User: The target is a pili assembly chaperone, and the binder is an antibody Fv, with each chain numbered sequentially.

Target: MLPPVQRIDAMMNGQVKVQGLPDINKLPADRESVFYFNVREIPPKSNKPNTLQIALQTRIKLFWRPKALENTSMKSPWQHKVTLIRNGQDFTVNNPTPYYVIISNASAKKGGNPPAGFTPLMMEPKTSAPLNAKMDSVPVLTYINDYGARMPLYFKCTGNNCQVDEEQSRKG

Starting binder: VH: QVQLQESGPGLVKPSQTLSLTCSFSGFSLTDPAFAVGWIRQPSGKGLEWLAHIWSFDFKDYNPSLKSRLTISKDTSKNQVSLKITSVTAADTAVYFCARLYLIEMAFDSWGQGTLVTVSS VL: DIQMTQSTSSLSASVGDRVTITCRASQSIEKKLNWYQQKPGKAVKLLIYWASRLHSGVPSRFSGSGSGTDYTLTISSLQQEDFATYFCQQHRGYTWTFGQGTKLEIK

Computed backbone of the complex, before any changes:
Amino acid sequence: MLPPVQRIDAMMNGQVKVQGLPDINKLPADRESVFYFNVREIPPKSNKPNTLQIALQTRIKLFWRPKALENTSMKSPWQHKVTLIRNGQDFTVNNPTPYYVIISNASAKKGGNPPAGFTPLMMEPKTSAPLNAKMDSVPVLTYINDYGARMPLYFKCTGNNCQVDEEQSRKG
Amino acid sequence: QVQLQESGPGLVKPSQTLSLTCSFSGFSLTDPAFAVGWIRQPSGKGLEWLAHIWSFDFKDYNPSLKSRLTISKDTSKNQVSLKITSVTAADTAVYFCARLYLIEMAFDSWGQGTLVTVSS
Amino acid sequence: DIQMTQSTSSLSASVGDRVTITCRASQSIEKKLNWYQQKPGKAVKLLIYWASRLHSGVPSRFSGSGSGTDYTLTISSLQQEDFATYFCQQHRGYTWTFGQGTKLEIK
Repeated sequence: MLPPVQRIDAMMNGQVKVQGLPDINKLPADRESVFYFNVREIPPKSNKPNTLQIALQTRIKLFWRPKALENTSMKSPWQHKVTLIRNGQDFTVNNPTPYYVIISNASAKKGGNPPAGFTPLMMEPKTSAPLNAKMDSVPVLTYINDYGARMPLYFKCTGNNCQVDEEQSRKG
Repeated sequence: QVQLQESGPGLVKPSQTLSLTCSFSGFSLTDPAFAVGWIRQPSGKGLEWLAHIWSFDFKDYNPSLKSRLTISKDTSKNQVSLKITSVTAADTAVYFCARLYLIEMAFDSWGQGTLVTVSS
Repeated sequence: DIQMTQSTSSLSASVGDRVTITCRASQSIEKKLNWYQQKPGKAVKLLIYWASRLHSGVPSRFSGSGSGTDYTLTISSLQQEDFATYFCQQHRGYTWTFGQGTKLEIK
């Protein structure tokens, strides 16, 4: 699934129409799927000797959502079903949903810096993963919604089991 | 206390459909954190994952066997069923059901297993 | 599919020994690895999940380690009840696969 080469002059915007997704009918109907789309910048040729030319490439994720999963949670995002399990300073993030969940930050408070070693998580449907950071307290997680906005997840814990605090998380 | 128990026919003739049922207690498939899966072990051999099913019919199948496998659940009865079509002697094995816990991504409670022999 | 290899099929040891069982994946599995114990006539038990995390109720003499393709299960002081067959299992790939097993026998 690669579009043909399209030339865009400096100071202009372009649009690429993605067509001909092969075998979309073979994708599972019960979960989201992800595809990667590469956008490559090809620099102008140089006619000078010994000139190095570097092509730049940006990878973009494309999420496909089957009809059965459309229009869920306009007021209750599926990301609010994420749970945490605490084991000392370690946390496990659990995605019980049929959707991908992108966790871009973990911090002690909203907007804070993550601990050293944290890397963002792209959680597949129906998976769990360790939070790759030691936390002294229950973290505030930041997720990326369908519009690319950074949204907080606050948690309430009963013992080591933590669920999203819906009210606080909606306030932002 | 989590418990799982397999039931099956014991003996199945080649080309027929093998039907297995897992009855469980101590948890429910209304909880999205749990699935029930099937694993088999031919005599003297290792374990082979077959399928598992979560709440809301979210299912995964071993791709090498998918065309012959059907997993289903009856949440109100705490039962999960597995069907394997067109069986051969290679399907002779002990069949286990087990609870899959999302937190661990592991089968954390297993039944005792039931032997199924495919023979004419 | 990701193949899991337990290169030792049988291992002899005495009570009190330190025992190490190895498991190798055909490609990196990012610590998405579980260890199970199987005894004849008994239900299979989960020992270790996520390569190194001890399942609730499992004795502390069991531990797991490893990364990438190479993983180990260690029993620090072998007890009589530890004689069993041990399987590793990965969940990195869509197809979940087990190692062939390592049988731990009395010397």

All structures and binding effects here are computed predictions, not measurements.

In the first round, is binding to the target enhanced by HC I103G + HC M105T?

Expert: Yes, predicted binding is enhanced, and both mutations enter the parent sequence. In CDR-H3, I103 packs against target I85 and N94 and makes a backbone hydrogen bond to S128, whereas glycine only grazes that patch. HC T105 trades methionine's packing on target T127 for a hydrogen bond to S128. Neither mutation can be credited alone.

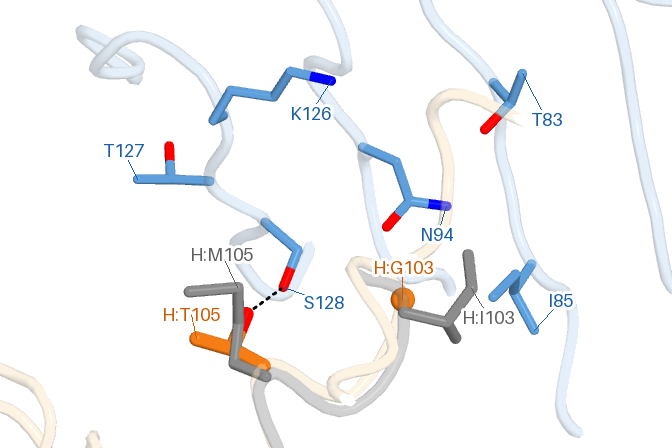
HC I103G + HC M105T near target I85, N94, T127 and S128, with old side chains gray, new ones orange and target residues blue. Each close-up shows one of several predicted models, with close polar atoms joined by dashes; the text counts only contacts that most of the models share.

User: Might HC G103R be expected to bind more poorly?

Expert: Yes, much poorer binding is expected, so the parent sequence stands. Glycine sits lightly against target I85, T92, N94 and S128, and with arginine the antibody has no reliable placement. A long, charged side chain may be hard to accommodate there.

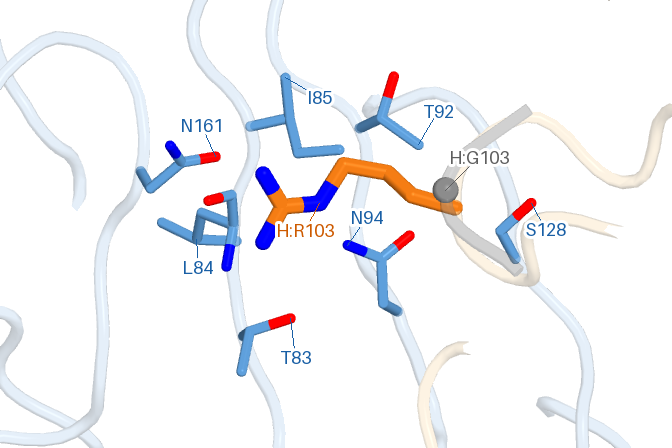
HC G103R overlaid on the parent pose, near target I85, T92, N94 and S128.

User: Does HC P32A + HC Y101F + HC L102V represent an improvement?

Expert: No, a large predicted regression. In the parent sequence, HC P32 hydrogen-bonds through the backbone to target K126, HC Y101 rests on target I85, and HC L102 nestles against target N94, P96, K126 and T127. The variant has no dependable pose. Valine may fall short of leucine's reach, but any of these mutations could be responsible.

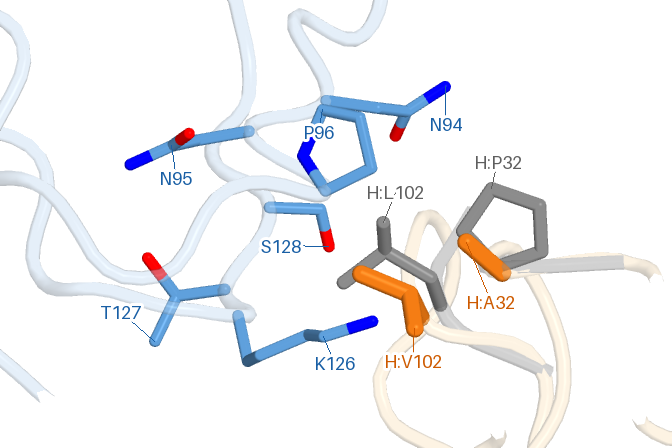
HC P32A + HC L102V overlaid on the parent pose, near target N94, P96, K126 and T127.

User: Rate HC F58R + HC D60A + HC Y101L as positive, negative, or null for affinity.

Expert: Strongly negative, by prediction. HC F58 lies against target R31, P98, P125 and K126, HC D60 forms a salt bridge with target R31, and HC Y101 meets target I85. No convincing complex emerges with the replacements. Adding a positive charge and removing a negative one plausibly suits this basic patch poorly.

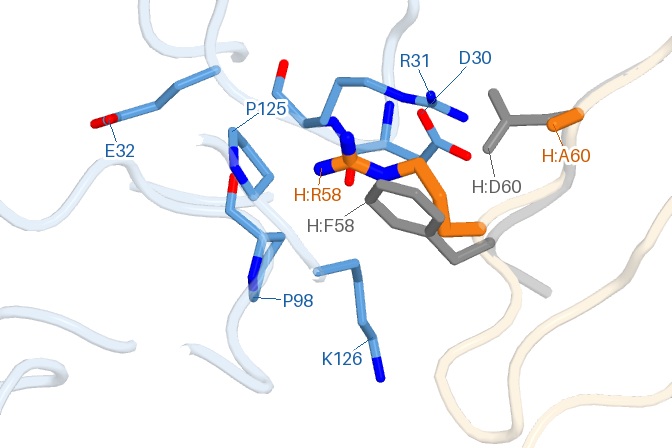
HC F58R + HC D60A overlaid on the parent pose, near target R31, P98, P125 and K126.

User: Is binding enhanced by HC G103S?

Expert: Yes, greatly enhanced in the prediction, and S103 joins the parent sequence. Like glycine, serine only brushes target I85, T92, N94 and S128, so the contacts do not explain the gain. Its small hydroxyl side chain may suit these mostly polar neighbors, or it may make the loop less flexible.

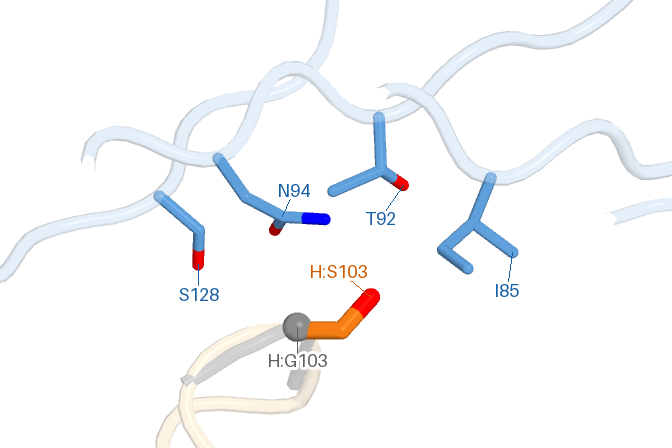
HC G103S beside target I85, T92, N94 and S128.

User: Might HC F58Y be expected to bind more poorly?

Expert: Yes, far poorer binding is expected, and the parent sequence keeps phenylalanine this round. That CDR-H2 ring packs against target D30, R31, P98, P125 and K126. Tyrosine adds only a hydroxyl, yet the pose becomes uncertain, leaving no trustworthy contacts to show why.

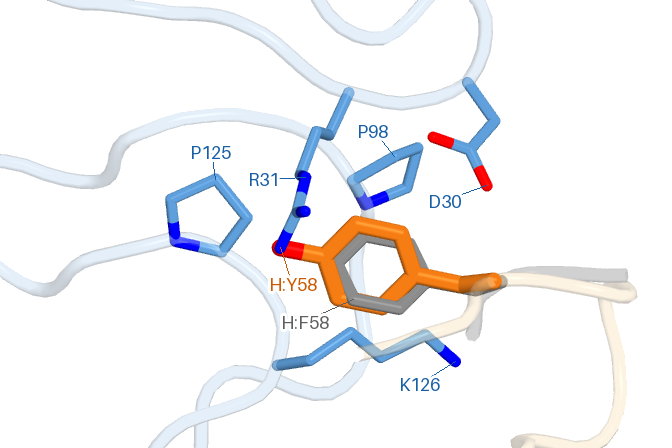
HC F58Y beside target D30, R31, P98, P125 and K126.

User: Does HC W54F + HC S55K improve binding?

Expert: No, the modelled result is a severe regression. HC W54 leans on target K126, which HC S55 just skims, and the variant cannot be placed with confidence. A smaller ring may cover less of that lysine's hydrocarbon stem, and the new lysine may repel its charge.

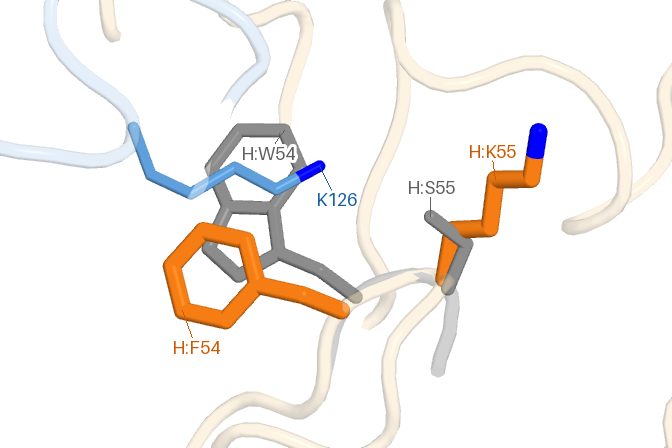
HC W54F + HC S55K overlaid on the parent pose, near target K126.

User: How does HC D60T + HC S103L + LC Y94R rate for affinity: positive, negative, or null?

Expert: Negative, most likely, with a large predicted drop. The antibody adopts a different pose, and HC T60 loses aspartate's salt bridge to target R31 without finding a steady partner. HC L103 meets target M122 and E124, away from serine's patch. LC Y94 had grazed target R31, while LC R94 lies on target A116. Losing the salt bridge may help release the original pose.

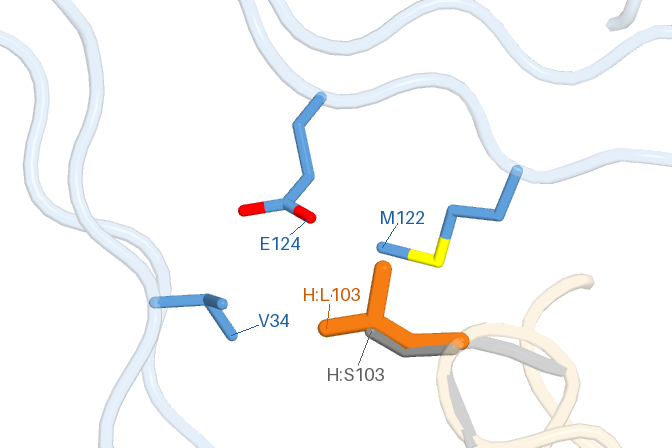
HC S103L near target V34, M122 and E124, with the parent binder overlaid on the variant's pose.

User: Is binding enhanced by HC A33N?

Expert: No, computed binding is sharply diminished. This CDR-H1 alanine has no lasting target contact, while asparagine packs against target T83 and hydrogen-bonds to it. Those contacts do not account for the loss, and they show that an added hydrogen bond need not improve a design.

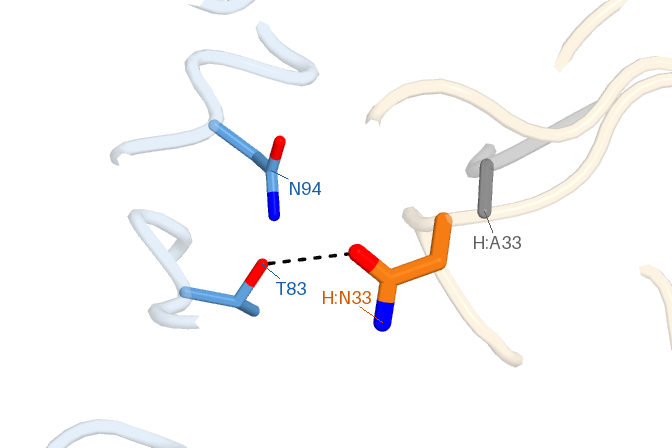
HC A33N beside target T83 and N94.

User: Might HC W54Q + HC S103H bind more poorly?

Expert: Yes, much poorer binding is expected. Glutamine removes the aromatic surface that meets target K126, and histidine puts a ring where serine lightly touches target I85, T92, N94 and S128. No reliable pose results, which could reflect lost packing, crowding or both.

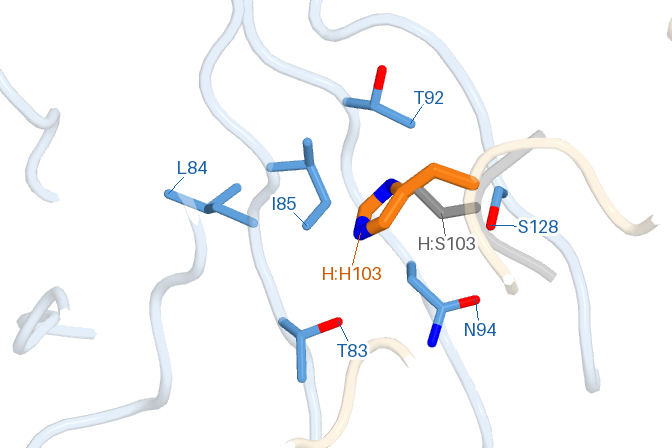
HC S103H beside target I85, T92, N94 and S128.

User: Does HC L102Y represent an improvement?

Expert: No, a major regression is predicted. Leucine fits against target N94, P96, K126 and T127 and makes a backbone hydrogen bond to S128. With tyrosine, the binding mode is unresolved. The larger, stiffer side chain may fit badly and push the loop away from the target strand.

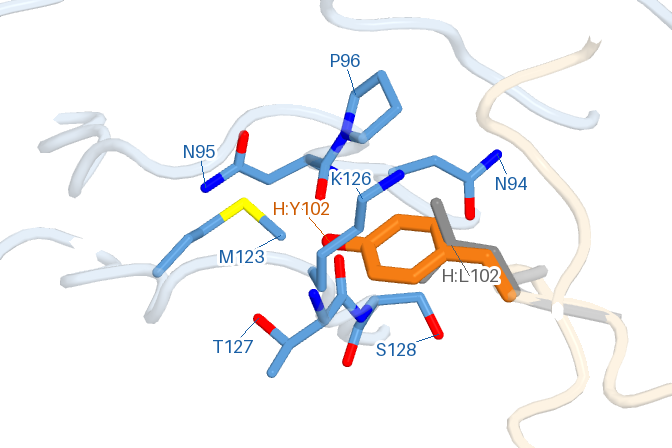
HC L102Y overlaid on the parent pose, near target N94, P96, K126, T127 and S128.

User: Rate HC D57K + LC W50I as positive, negative, or null for affinity.

Expert: Very negative, as computed. HC D57 only glances off target D30, whereas LC W50, in CDR-L2, lies across target A129 and P130. The variant finds no dependable placement. Isoleucine probably cannot replace tryptophan's broad face against proline, though the charge reversal could also contribute.

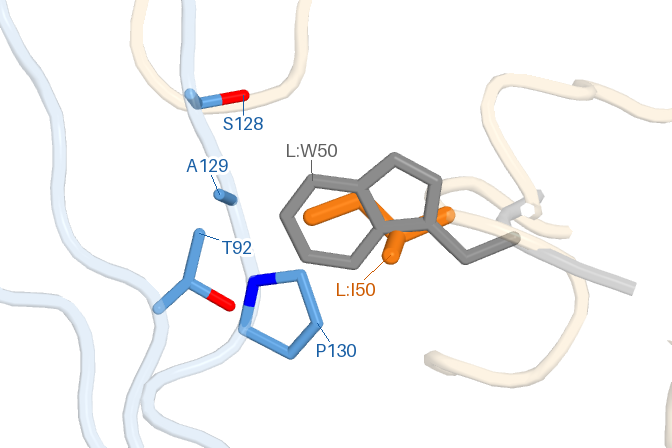
LC W50I beside target T92, S128, A129 and P130.

User: Is binding enhanced by HC W54Y + HC F58Y + HC K59R?

Expert: No, it is predicted to be greatly diminished, so the parent sequence still dates from round five. There, HC W54 meets target K126, HC F58 covers the patch around target P98 and P125, and HC K59 makes a backbone hydrogen bond to target R31. Each swap is chemically conservative, yet together they leave the pose in doubt.

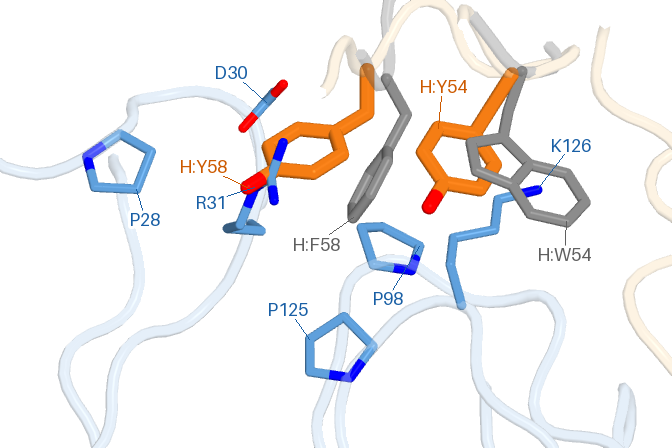
HC W54Y + HC F58Y overlaid on the parent pose, near target R31, P98, P125 and K126.

User: Might HC F56D + HC F58Y + HC T105M be expected to bind more poorly?

Expert: No; it is expected to bind better, and all three mutations enter the parent sequence. HC F56 has no steady target contact, but aspartate forms a salt bridge with target K126. HC Y58 keeps the packing on target R31, P98, P125 and K126, drops D30, and adds a hydrogen bond to R31. HC M105 returns to target T127, giving up threonine's bond to S128. Elsewhere, HC P32 loses its packing on target P96 and its backbone bond to K126.

Since HC F58Y fares badly alone, its effect seems to depend on context. The new salt bridge may help seat the loop, but no variant isolates it.

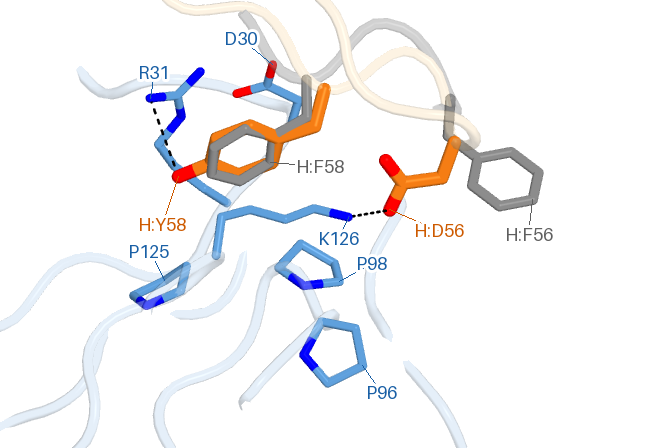
HC F56D + HC F58Y beside target R31, P98, P125 and K126.

User: Does HC W54Y + HC M105R represent an improvement?

Expert: No, a steep predicted regression. HC W54 and HC M105 rest on target K126 and T127 respectively, and replacing them gives no credible pose. Tyrosine offers less surface, and arginine may bring unwelcome positive charge near target K126. Their effects cannot be separated here.

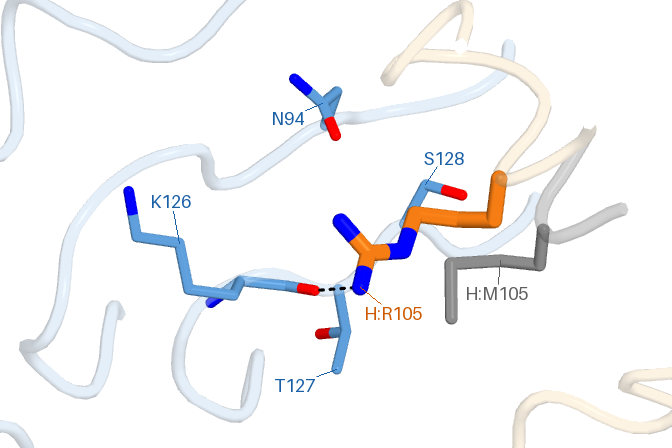
HC M105R beside target N94, K126, T127 and S128.

User: Is HC P32V + HC S103R positive, negative, or null for affinity?

Expert: Negative in the prediction, so the parent sequence is unchanged. HC V32 packs against target P96, which the parent's proline only brushes. HC S103 hydrogen-bonds to target N94 in this parent, while arginine instead lies on target I85 and bonds to N161. Arginine can therefore be accommodated here, but its contacts may not make up for serine's.

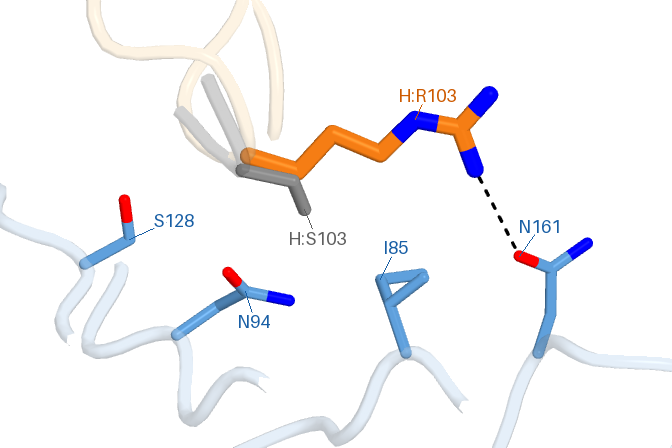
HC S103R beside target I85, N94, S128 and N161.

User: Which design ranks best overall, and what does this target want from a binder?

Expert: The round fourteen design ranks best, with a confidently modelled interface and far better predicted binding than the start. Its net mutations are HC F56D + HC F58Y + HC I103S.

Its sequence is: VH: QVQLQESGPGLVKPSQTLSLTCSFSGFSLTDPAFAVGWIRQPSGKGLEWLAHIWSDDYKDYNPSLKSRLTISKDTSKNQVSLKITSVTAADTAVYFCARLYLSEMAFDSWGQGTLVTVSS VL: DIQMTQSTSSLSASVGDRVTITCRASQSIEKKLNWYQQKPGKAVKLLIYWASRLHSGVPSRFSGSGSGTDYTLTISSLQQEDFATYFCQQHRGYTWTFGQGTKLEIK

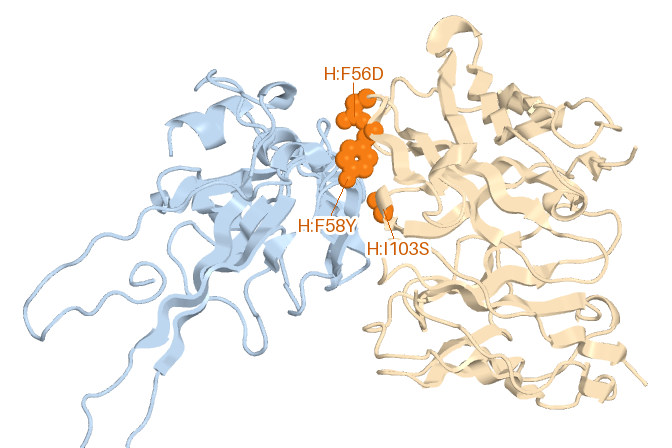
The whole final complex, with the target pale blue, the binder pale orange and the side chains that differ from the start as orange spheres.

The predictions favor an acidic, aromatic CDR-H2 facing target R31 and K126. HC D60 and HC D56 pair with those charges, HC W54 and HC Y58 supply packing, and HC K59 adds a backbone hydrogen bond. Tyrosine at HC 58 is favored only in the variant that also has HC D56 and HC M105.

In CDR-H3, they favor leucine at HC 102 against target P96 and the K126 to S128 strand, a small polar serine at HC 103 beside target N94, and methionine at HC 105 on target T127, though threonine also appears in improved designs. LC W50 provides a broad ring over target A129 and P130, and LC R53 hydrogen-bonds to target T92.

They disfavor bulky residues at HC 103, tyrosine at HC 102 and asparagine at HC 33. Replacing HC W54, HC D60 or LC W50, or adding positive charge to CDR-H2, also looks unfavorable, although that evidence comes only from combined mutations.